How do you get a small helical protein to grip a surface where greasy side chains sit among charged and polar ones? That is the problem posed by this site on the BFD-like (2Fe-2S) protein from Methanomethylovorans, where methionines and isoleucines mingle with threonines, lysines and acidic residues.

The target sequence: MSKTSLFSSEKKDNDRTIIPLKIGSCNKGEKIFFTENVLCPLCNKTGQHVKSITVKHLIKQELMDRLGVEDYFLCMNPGCDAAYYSATGTVFEKSDITVPLWFKDDAEPKYACYCSEITEEQVIRAMIEQGMTDMATIKKLYDPGAKCQCHLKNPTGKCCTEVFTKAIDKGIILETTKKM

The starting minibinder: MSLRMMIKILMHVYALKKKRLRRVKRLLKKAEGEDAEQNREEIKEIKELIRETRREIRILMRELRREEQ

Computed backbone of the complex, before any changes:
């Protein structure tokens, strides 16, 4: 029984892009900004754009009727309860998401790779205990047949390389410090 | 941890990222479809990580020069 959809399902092919043609006059009465500057309604910080297909894969099944075809944004603020939100006012909070968001303060576990469910701790351990410094090698250790689906499984819809590599860096730093 | 040791560790990390970049570029040459797109995204992210590491090294090297003055 959701009433949050203000722009009810419009036809996806011609209506989503009514404005992007840069004709200057599209959607003149609303001035809807589908930009990287859309602010989180809970903490007022800039969010990161995420495709609706990613949001669809990660929100709880019972909330699907609240999912529109509009653009979504991810609140990256570690202390904020918001996860995904839309410019039209739909908000999904952390508890509405089926996985922990690694960048939130309360995430447990902290995933480095969502496709293979590899945690930051596992990456650090692979580096410290087995000297592994290569993402592909570590992924083979924990999930030898894995196929990457980061656009669907990663909360940002992006490749996990940054988060994974920073976990390896932490392991290298820790291992090097112990050798002193 | 001394600034010299931190710089040494970051130089090692930098070299590993450069090595990883070369490996993923080789994989891209063999890849098709979604695998190729994934490799292109990985290359983009590794390049940014290399820039970040280089910037950190430069910051620490400037700080080290100040301490030795």
């Amino acid at each position: 029984m959701s009433k949050t959809s203000l722009f009810s399902s419009e036809k996806k092919d011609n209506d989503r892009t009514i404005i992007p043609l840069k004709i200057g006059s599209c959607n003149k009465g609303e001035k809807i900004f589908f930009t990287e500057n859309v602010l989180c309604p809970l903490c007022n910080k800039t969010g990161q754009h995420v495709k609706s297909i990613t949001v669809k894969h990660l929100i709880k099944q019972e909330l699907m009727d609240r999912l529109g075809v509009e653009d979504y944004f991810l609140c990256m603020n570690p202390g904020c309860d918001a996860a995904y939100y839309s410019a039209t006012g739909t908000v999904f909070e952390k508890s509405d998401i089926t996985v922990p968001l690694w960048f939130k303060d309360d995430a447990e576990p902290k995933y480095a790779c969502y496709c293979s469910e590899i945690t930051e701790e596992q990456v650090i351990r692979a580096m410290i205990e087995q000297g592994m410094t290569d993402m592909a090698t570590i992924k083979k250790l924990y999930d030898p047949g894995a196929k990457c689906q980061c656009h669907l499984k990663n909360p940002t819809g992006k490749c996990c390389t940054e988060v994974f590599t920073k976990a390896i860096d932490k392991g290298i730093i820790l291992e090097t410090t112990k050798k002193m | 941890m001394s600034l010299r040791m931190m710089i040494k560790i970051l130089m090692h990390v930098y070299a590993l990222k450069k090595k990883r970049l070369r490996r993923v570029k080789r994989l891209l040459k063999k890849a098709e479809g979604e695998d190729a797109e994934q490799n292109r995204e990985e290359i983009k992210e590794i390049k940014e990580l290399i820039r970040e590491t280089r910037r950190e090294i430069r910051i620490l090297m400037r700080e080290l020069r100040r301490e030795e003055q």

Every structure and binding effect here is predicted by computer, and none is measured. Each design modifies the baseline, meaning the best binder so far. Substitutions are always in the binder, and residues numbered above 100 always belong to the target.

Problem: Glu48, on the binder's second helix, has no steady target contact. Would Glu48Lys be expected to raise or lower binding?

Solution: Raise it, most likely. Lys48 forms a salt bridge with Glu162, which apparently outweighs losses elsewhere, including the bridge from Glu52 to Lys166. Glu48Lys joins the baseline.

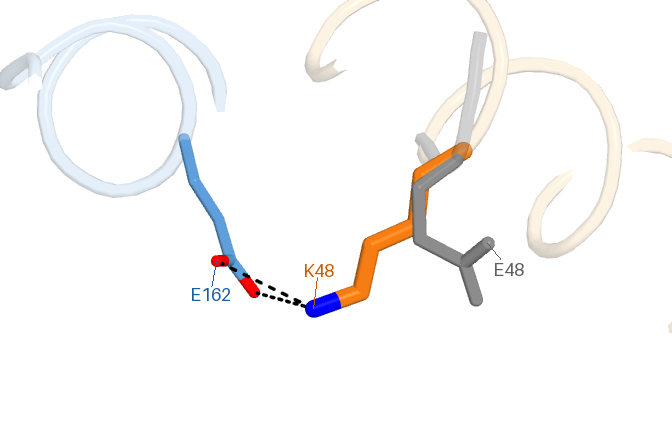
Glu48Lys beside Glu162, with the old side chain gray, the new one orange and the target's residues blue. Dashes in these pictures mark polar contacts in a single prediction; only those that persist from model to model count as bonds in the text.

Problem: Glu42, on the second helix, rests against Thr161. What's the call on Glu42Asp: keep, cut or indifferent?

Solution: Cut; predicted binding worsens sharply, and no reliable bound arrangement emerges. Aspartate keeps the charge but is one carbon shorter, suggesting that reach matters here.

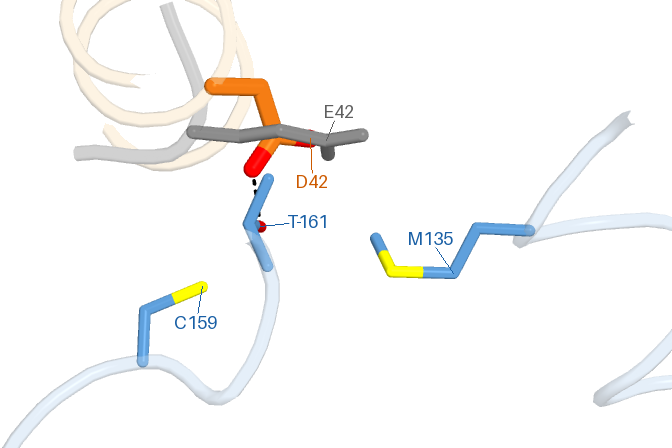
Glu42Asp with target Met135, Cys159 and Thr161.

Problem: Glu37, also on the second helix, has no steady partner on the target, while Glu42 meets Thr161. Would Glu37Asp plus Glu42Lys bind any differently from the baseline?

Solution: Yes, far more weakly, by prediction. The binder cannot be placed with confidence. Reversing the charge at position 42 is a plausible cause, though the two substitutions aren't separated.

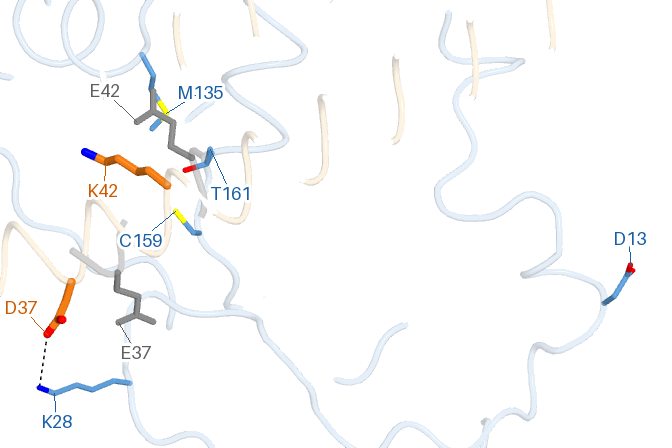
Glu37Asp and Glu42Lys with target residues including Met135, Cys159 and Thr161.

Problem: On the first helix, His12 grazes Ile172, while Arg20 lies against Met135 and hydrogen-bonds to Thr165. If we introduce His12Arg and Arg20Gly, does binding go down?

Solution: No, it is predicted to go up. The binder shifts, and Arg12 makes a salt bridge with Glu175 and a hydrogen bond to Thr176, despite the nearby positive Lys179. Gly20 only brushes Thr133 and Asp134. The new charge pair, the reduced bulk or both may help, and both substitutions carry forward.

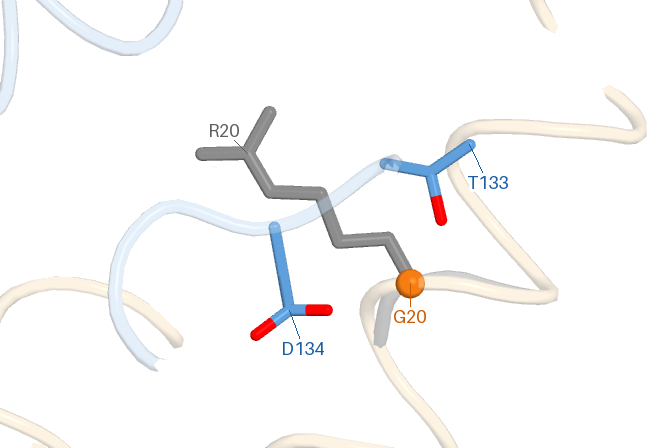
Arg20Gly near Thr133 and Asp134, with the old binder overlaid on the new pose.

Problem: Gly20 skims Thr133 and Asp134, and Val24, a turn along, leans on Asp134. Is Gly20Leu with Val24Asn predicted to improve on the baseline?

Solution: No, it is a step backward. The binder moves, Leu20 makes only glancing contact with Asp134 and Thr165, and Asn24 finds no steady partner. Met5 and Ile9 both lose Met180, so the pair may unseat the first helix.

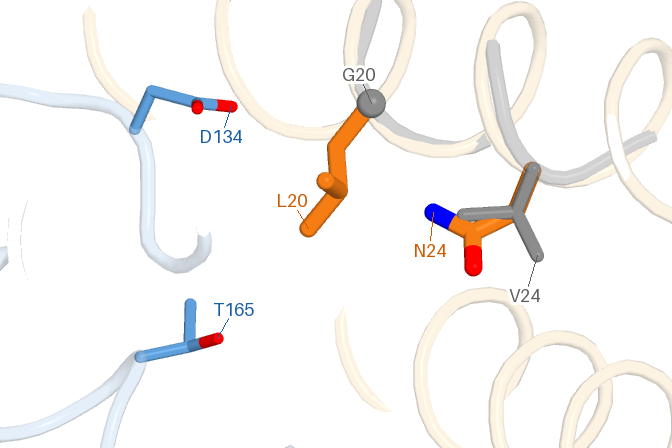
Gly20Leu and Val24Asn near Asp134 and Thr165, with the old binder overlaid on the new pose.

Problem: Glu42 now nestles against Asp134, Met135 and Thr161, hydrogen-bonding to the backbone of Met135 and Ala136. Nearby Glu45 touches Thr161, Thr165 and the like-charged Glu162. Should Glu42Tyr with Glu45Leu raise or lower binding?

Solution: Lower it greatly, the prediction says. In a shifted pose, Tyr42 touches Met135 and Thr161, and Leu45 touches Cys159 and Thr161. Losing the backbone hydrogen bonds may be the main cost, though either substitution could contribute.

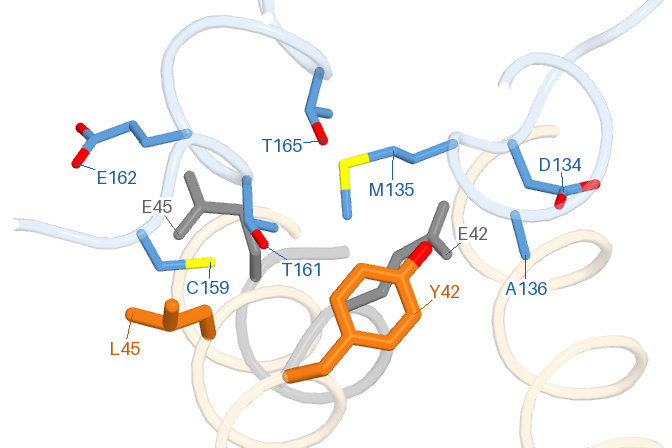
Glu42Tyr and Glu45Leu with target residues including Met135, Ala136, Thr161 and Glu162.

Problem: Arg12 engages Glu175 and Thr176, while Leu27, further along the first helix, just reaches Asp134 and Ala136. Keep, cut or indifferent on Arg12Ala with Leu27Ile?

Solution: Cut; computed binding is much worse, with no trustworthy pose. Alanine cannot replace arginine's salt bridge or hydrogen bond, which may explain it, but Leu27Ile could share the blame.

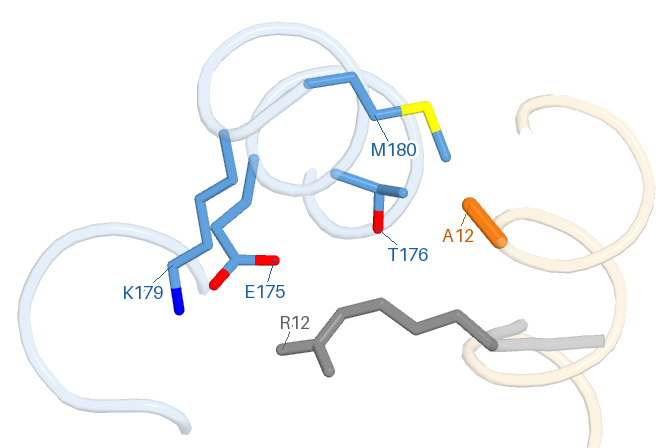
Arg12Ala near Glu175, Thr176, Lys179 and Met180, with the variant overlaid on the earlier pose.

Problem: Ile46, on the second helix, makes no lasting target contact. Would Ile46Lys change how the binder holds on?

Solution: Yes, it is expected to bind far more weakly. Lys46 scarcely reaches Thr161 and Thr165, the binder shifts, and the first helix loses some packing against Thr176 and Met180. Perhaps isoleucine supports the binder's own fold in a way that charged lysine cannot.

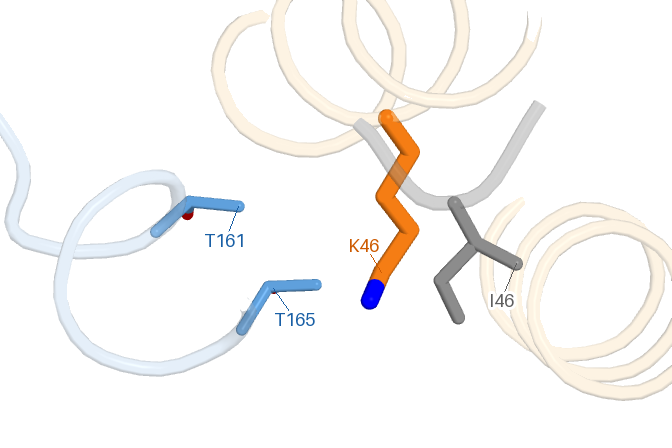
Ile46Lys with target Thr161 and Thr165.

Problem: On the second helix, Glu41 touches Thr161, and Glu45 lies against Thr161, Glu162 and Thr165. With Glu41Asn and Glu45Thr, does binding drop?

Solution: No, predicted binding rises substantially. Asn41 hydrogen-bonds to Thr161, Thr45 sits against Thr161 and Glu162, and Ile9, Val13 and Leu49 gain packing. Removing negative charge near Glu162 plausibly eases repulsion, though the credit belongs to the pair. Both enter the baseline.

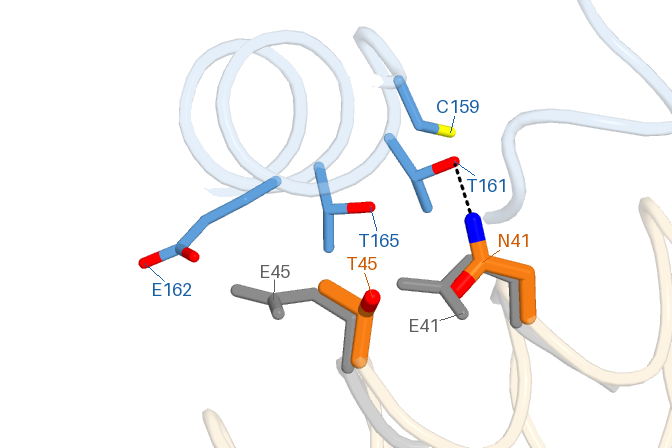
Glu41Asn and Glu45Thr with target Cys159, Thr161, Glu162 and Thr165.

Problem: Asn41 has its hydrogen bond to Thr161, while Lys44, a turn away, has no stable target contact. Is Asn41Arg with Lys44Arg predicted to be an improvement?

Solution: No, it is roughly equal. Arg41 trades the hydrogen bond for contact with Cys159, and Arg44 stays unengaged. That bond therefore looks replaceable, and the baseline stands.

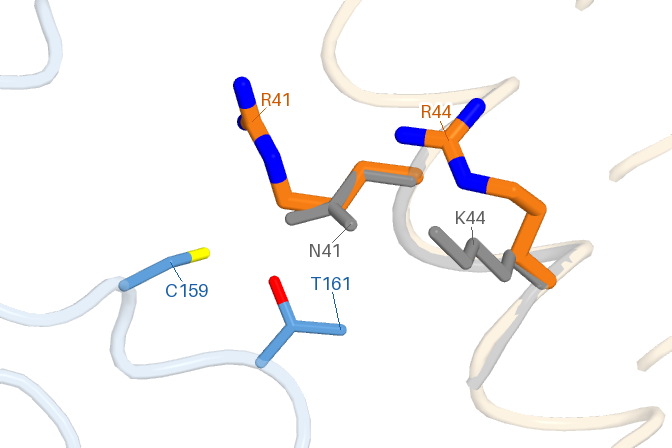
Asn41Arg and Lys44Arg with target Cys159 and Thr161.

Problem: Leu16 on the first helix meets Ile172, and Glu34 on the second hydrogen-bonds to the backbone of Cys148. Would Leu16Phe with Glu34Asp be expected to raise or lower binding?

Solution: Lower it, most likely. Phe16 reaches Met127 and Thr133 as well as Ile172, but the shorter Asp34 loses the backbone bond. The added packing may not repay that loss, or the ring itself may fit awkwardly.

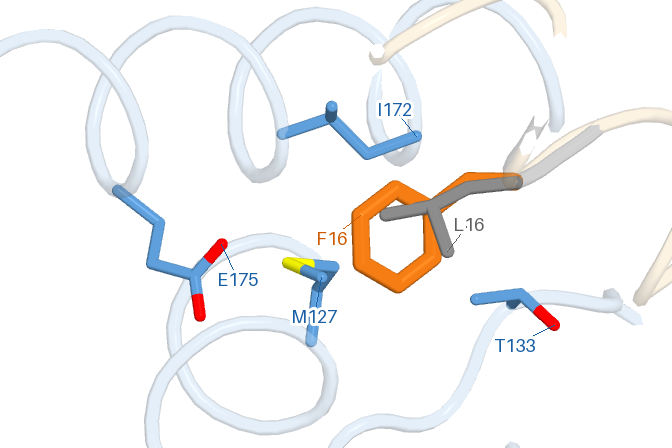
Leu16Phe with target Met127, Thr133, Ile172 and Glu175.

Problem: On the first helix, Ile9 tucks against Ile173, Thr176 and Met180, while Gly20 brushes Thr133 and Asp134. What's the call on Ile9Phe with Gly20Leu?

Solution: Cut; modelled binding falls steeply, and no dependable pose remains. Both substitutions add bulk, so crowding is a reasonable guess, without contacts to confirm it.

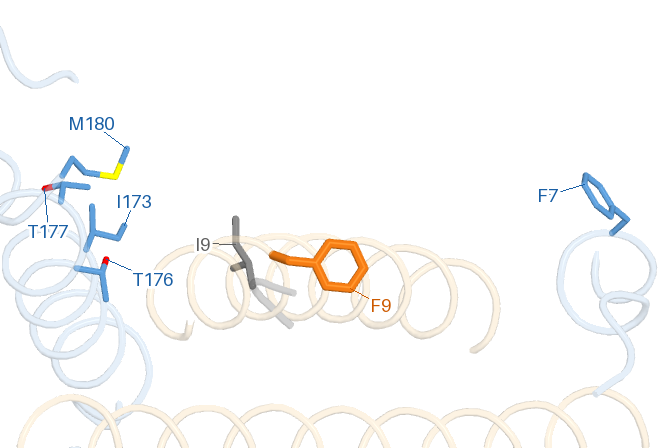
Ile9Phe with the target's Phe7, Ile173, Thr176, Thr177 and Met180.

Problem: Glu34 holds the target backbone at Cys148, and Glu42 holds it at Met135 and Ala136. Would Glu34Met with Glu42Val bind any differently?

Solution: Yes, much more weakly in the prediction. Met34 has no steady contact, and Val42 retains only Met135. Neither hydrophobic side chain reproduces glutamate's hydrogen bonds, which probably accounts for the loss.

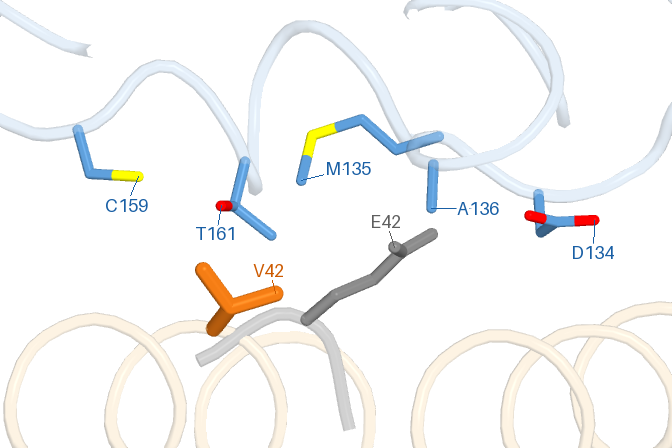
Glu42Val with target residues including Asp134, Met135, Ala136 and Thr161.

Problem: In the current baseline, Ile46 lightly touches Thr165. If we introduce Ile46Lys in this setting, does binding go down?

Solution: Yes, predicted binding drops. Lys46 hydrogen-bonds to the backbone of Thr133 and contacts Asp134, but Arg12 loses its bridge to Glu175, and Ile9 and Val13 lose some packing. Again, lysine here seems to disturb the first helix's grip.

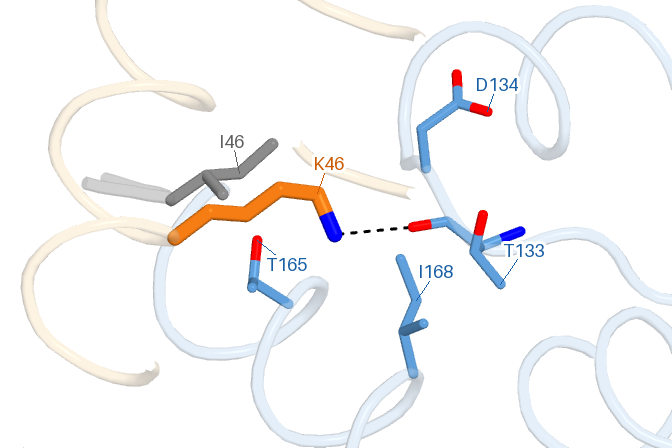
Ile46Lys with target Thr133, Asp134, Thr165 and Ile168.

Problem: Gly20 still makes only faint contact with Thr133 and Asp134. Is Gly20Leu alone predicted to beat the baseline?

Solution: No, it falls behind. Leu20 merely grazes Thr165 while the binder shifts, separating Ile9 from Met180 and Val13 from Ile172, despite gains elsewhere. A small residue may let this helix seat better, consistent with every earlier change at position 20.

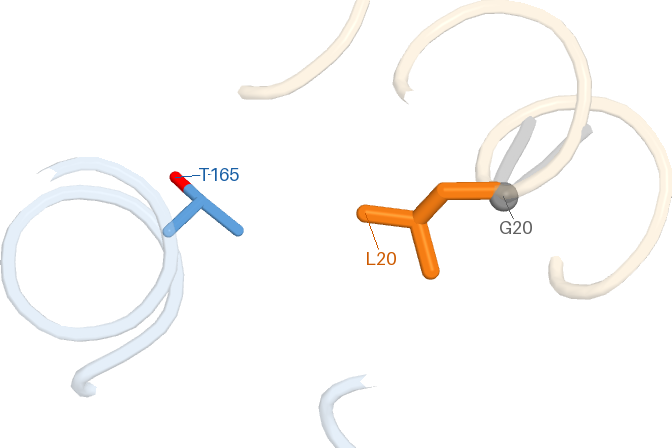
Gly20Leu near Thr165, with the old binder overlaid on the new pose.

Problem: Met5, near the start of the first helix, rests on Met180. Would Met5Glu be expected to raise or lower binding?

Solution: Neither; predicted binding is about the same. Glu5 still rests on Met180, suggesting that this contact doesn't require a hydrophobic side chain. The baseline keeps Met5.

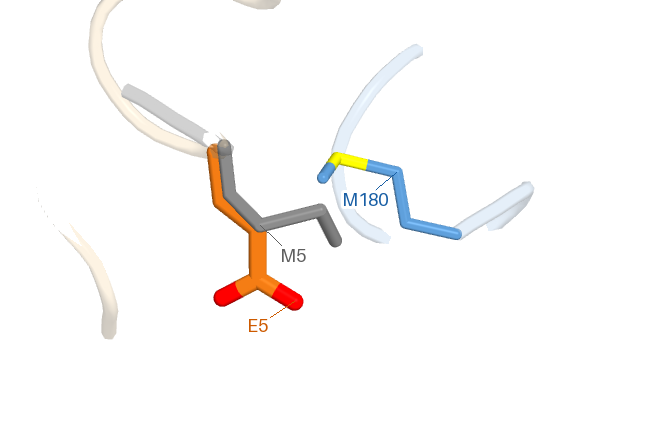
Met5Glu with target Met180.

The best design overall carries His12Arg, Arg20Gly, Glu41Asn, Glu45Thr and Glu48Lys. It is predicted to bind far better than the starting minibinder, with a confidently modelled interface.

Its sequence: MSLRMMIKILMRVYALKKKGLRRVKRLLKKAEGEDAEQNRNEIKTIKKLIRETRREIRILMRELRREEQ

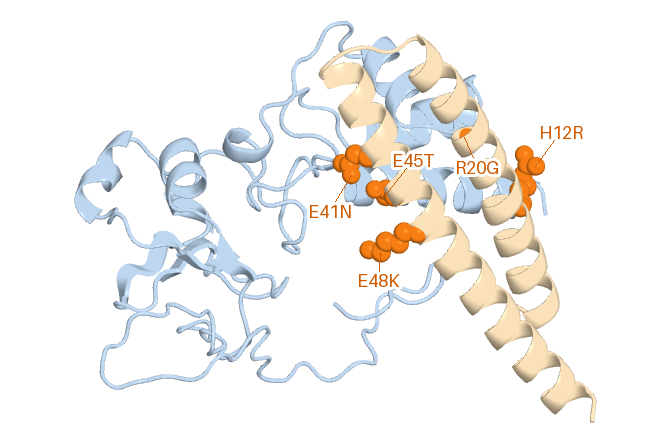
The final complex, with the target pale blue, the binder pale orange and side chains that differ from the start as orange spheres.

So what does this target want? Along the first helix, the predictions favor aliphatic side chains at Ile9, Val13 and Leu16, covering the patch around Ile172, Ile173 and Met180. Positive residues flank them, with Arg12 pairing with Glu175, Lys17 with Asp169 and Arg23 with Asp134. Position 20 does better with glycine than leucine, while position 5 accepts methionine or glutamate.

On the second helix, the predictions favor lysine at 48 opposite Glu162, and the neutral pair Asn41 and Thr45 over two glutamates, although arginine also appears tolerated at 41. Glutamate is worth retaining where it reaches the target backbone, at 42 and probably at 34. Every design that replaces Glu42 fares far worse, even with aspartate.

The predictions discourage lysine at 46, added bulk at 20, and combinations that sacrifice the backbone hydrogen bonds or the Arg12 salt bridge. They also give no support to phenylalanine at 9 or 16, though neither is tested alone. A new contact is best judged alongside what the rest of the interface gives up for it.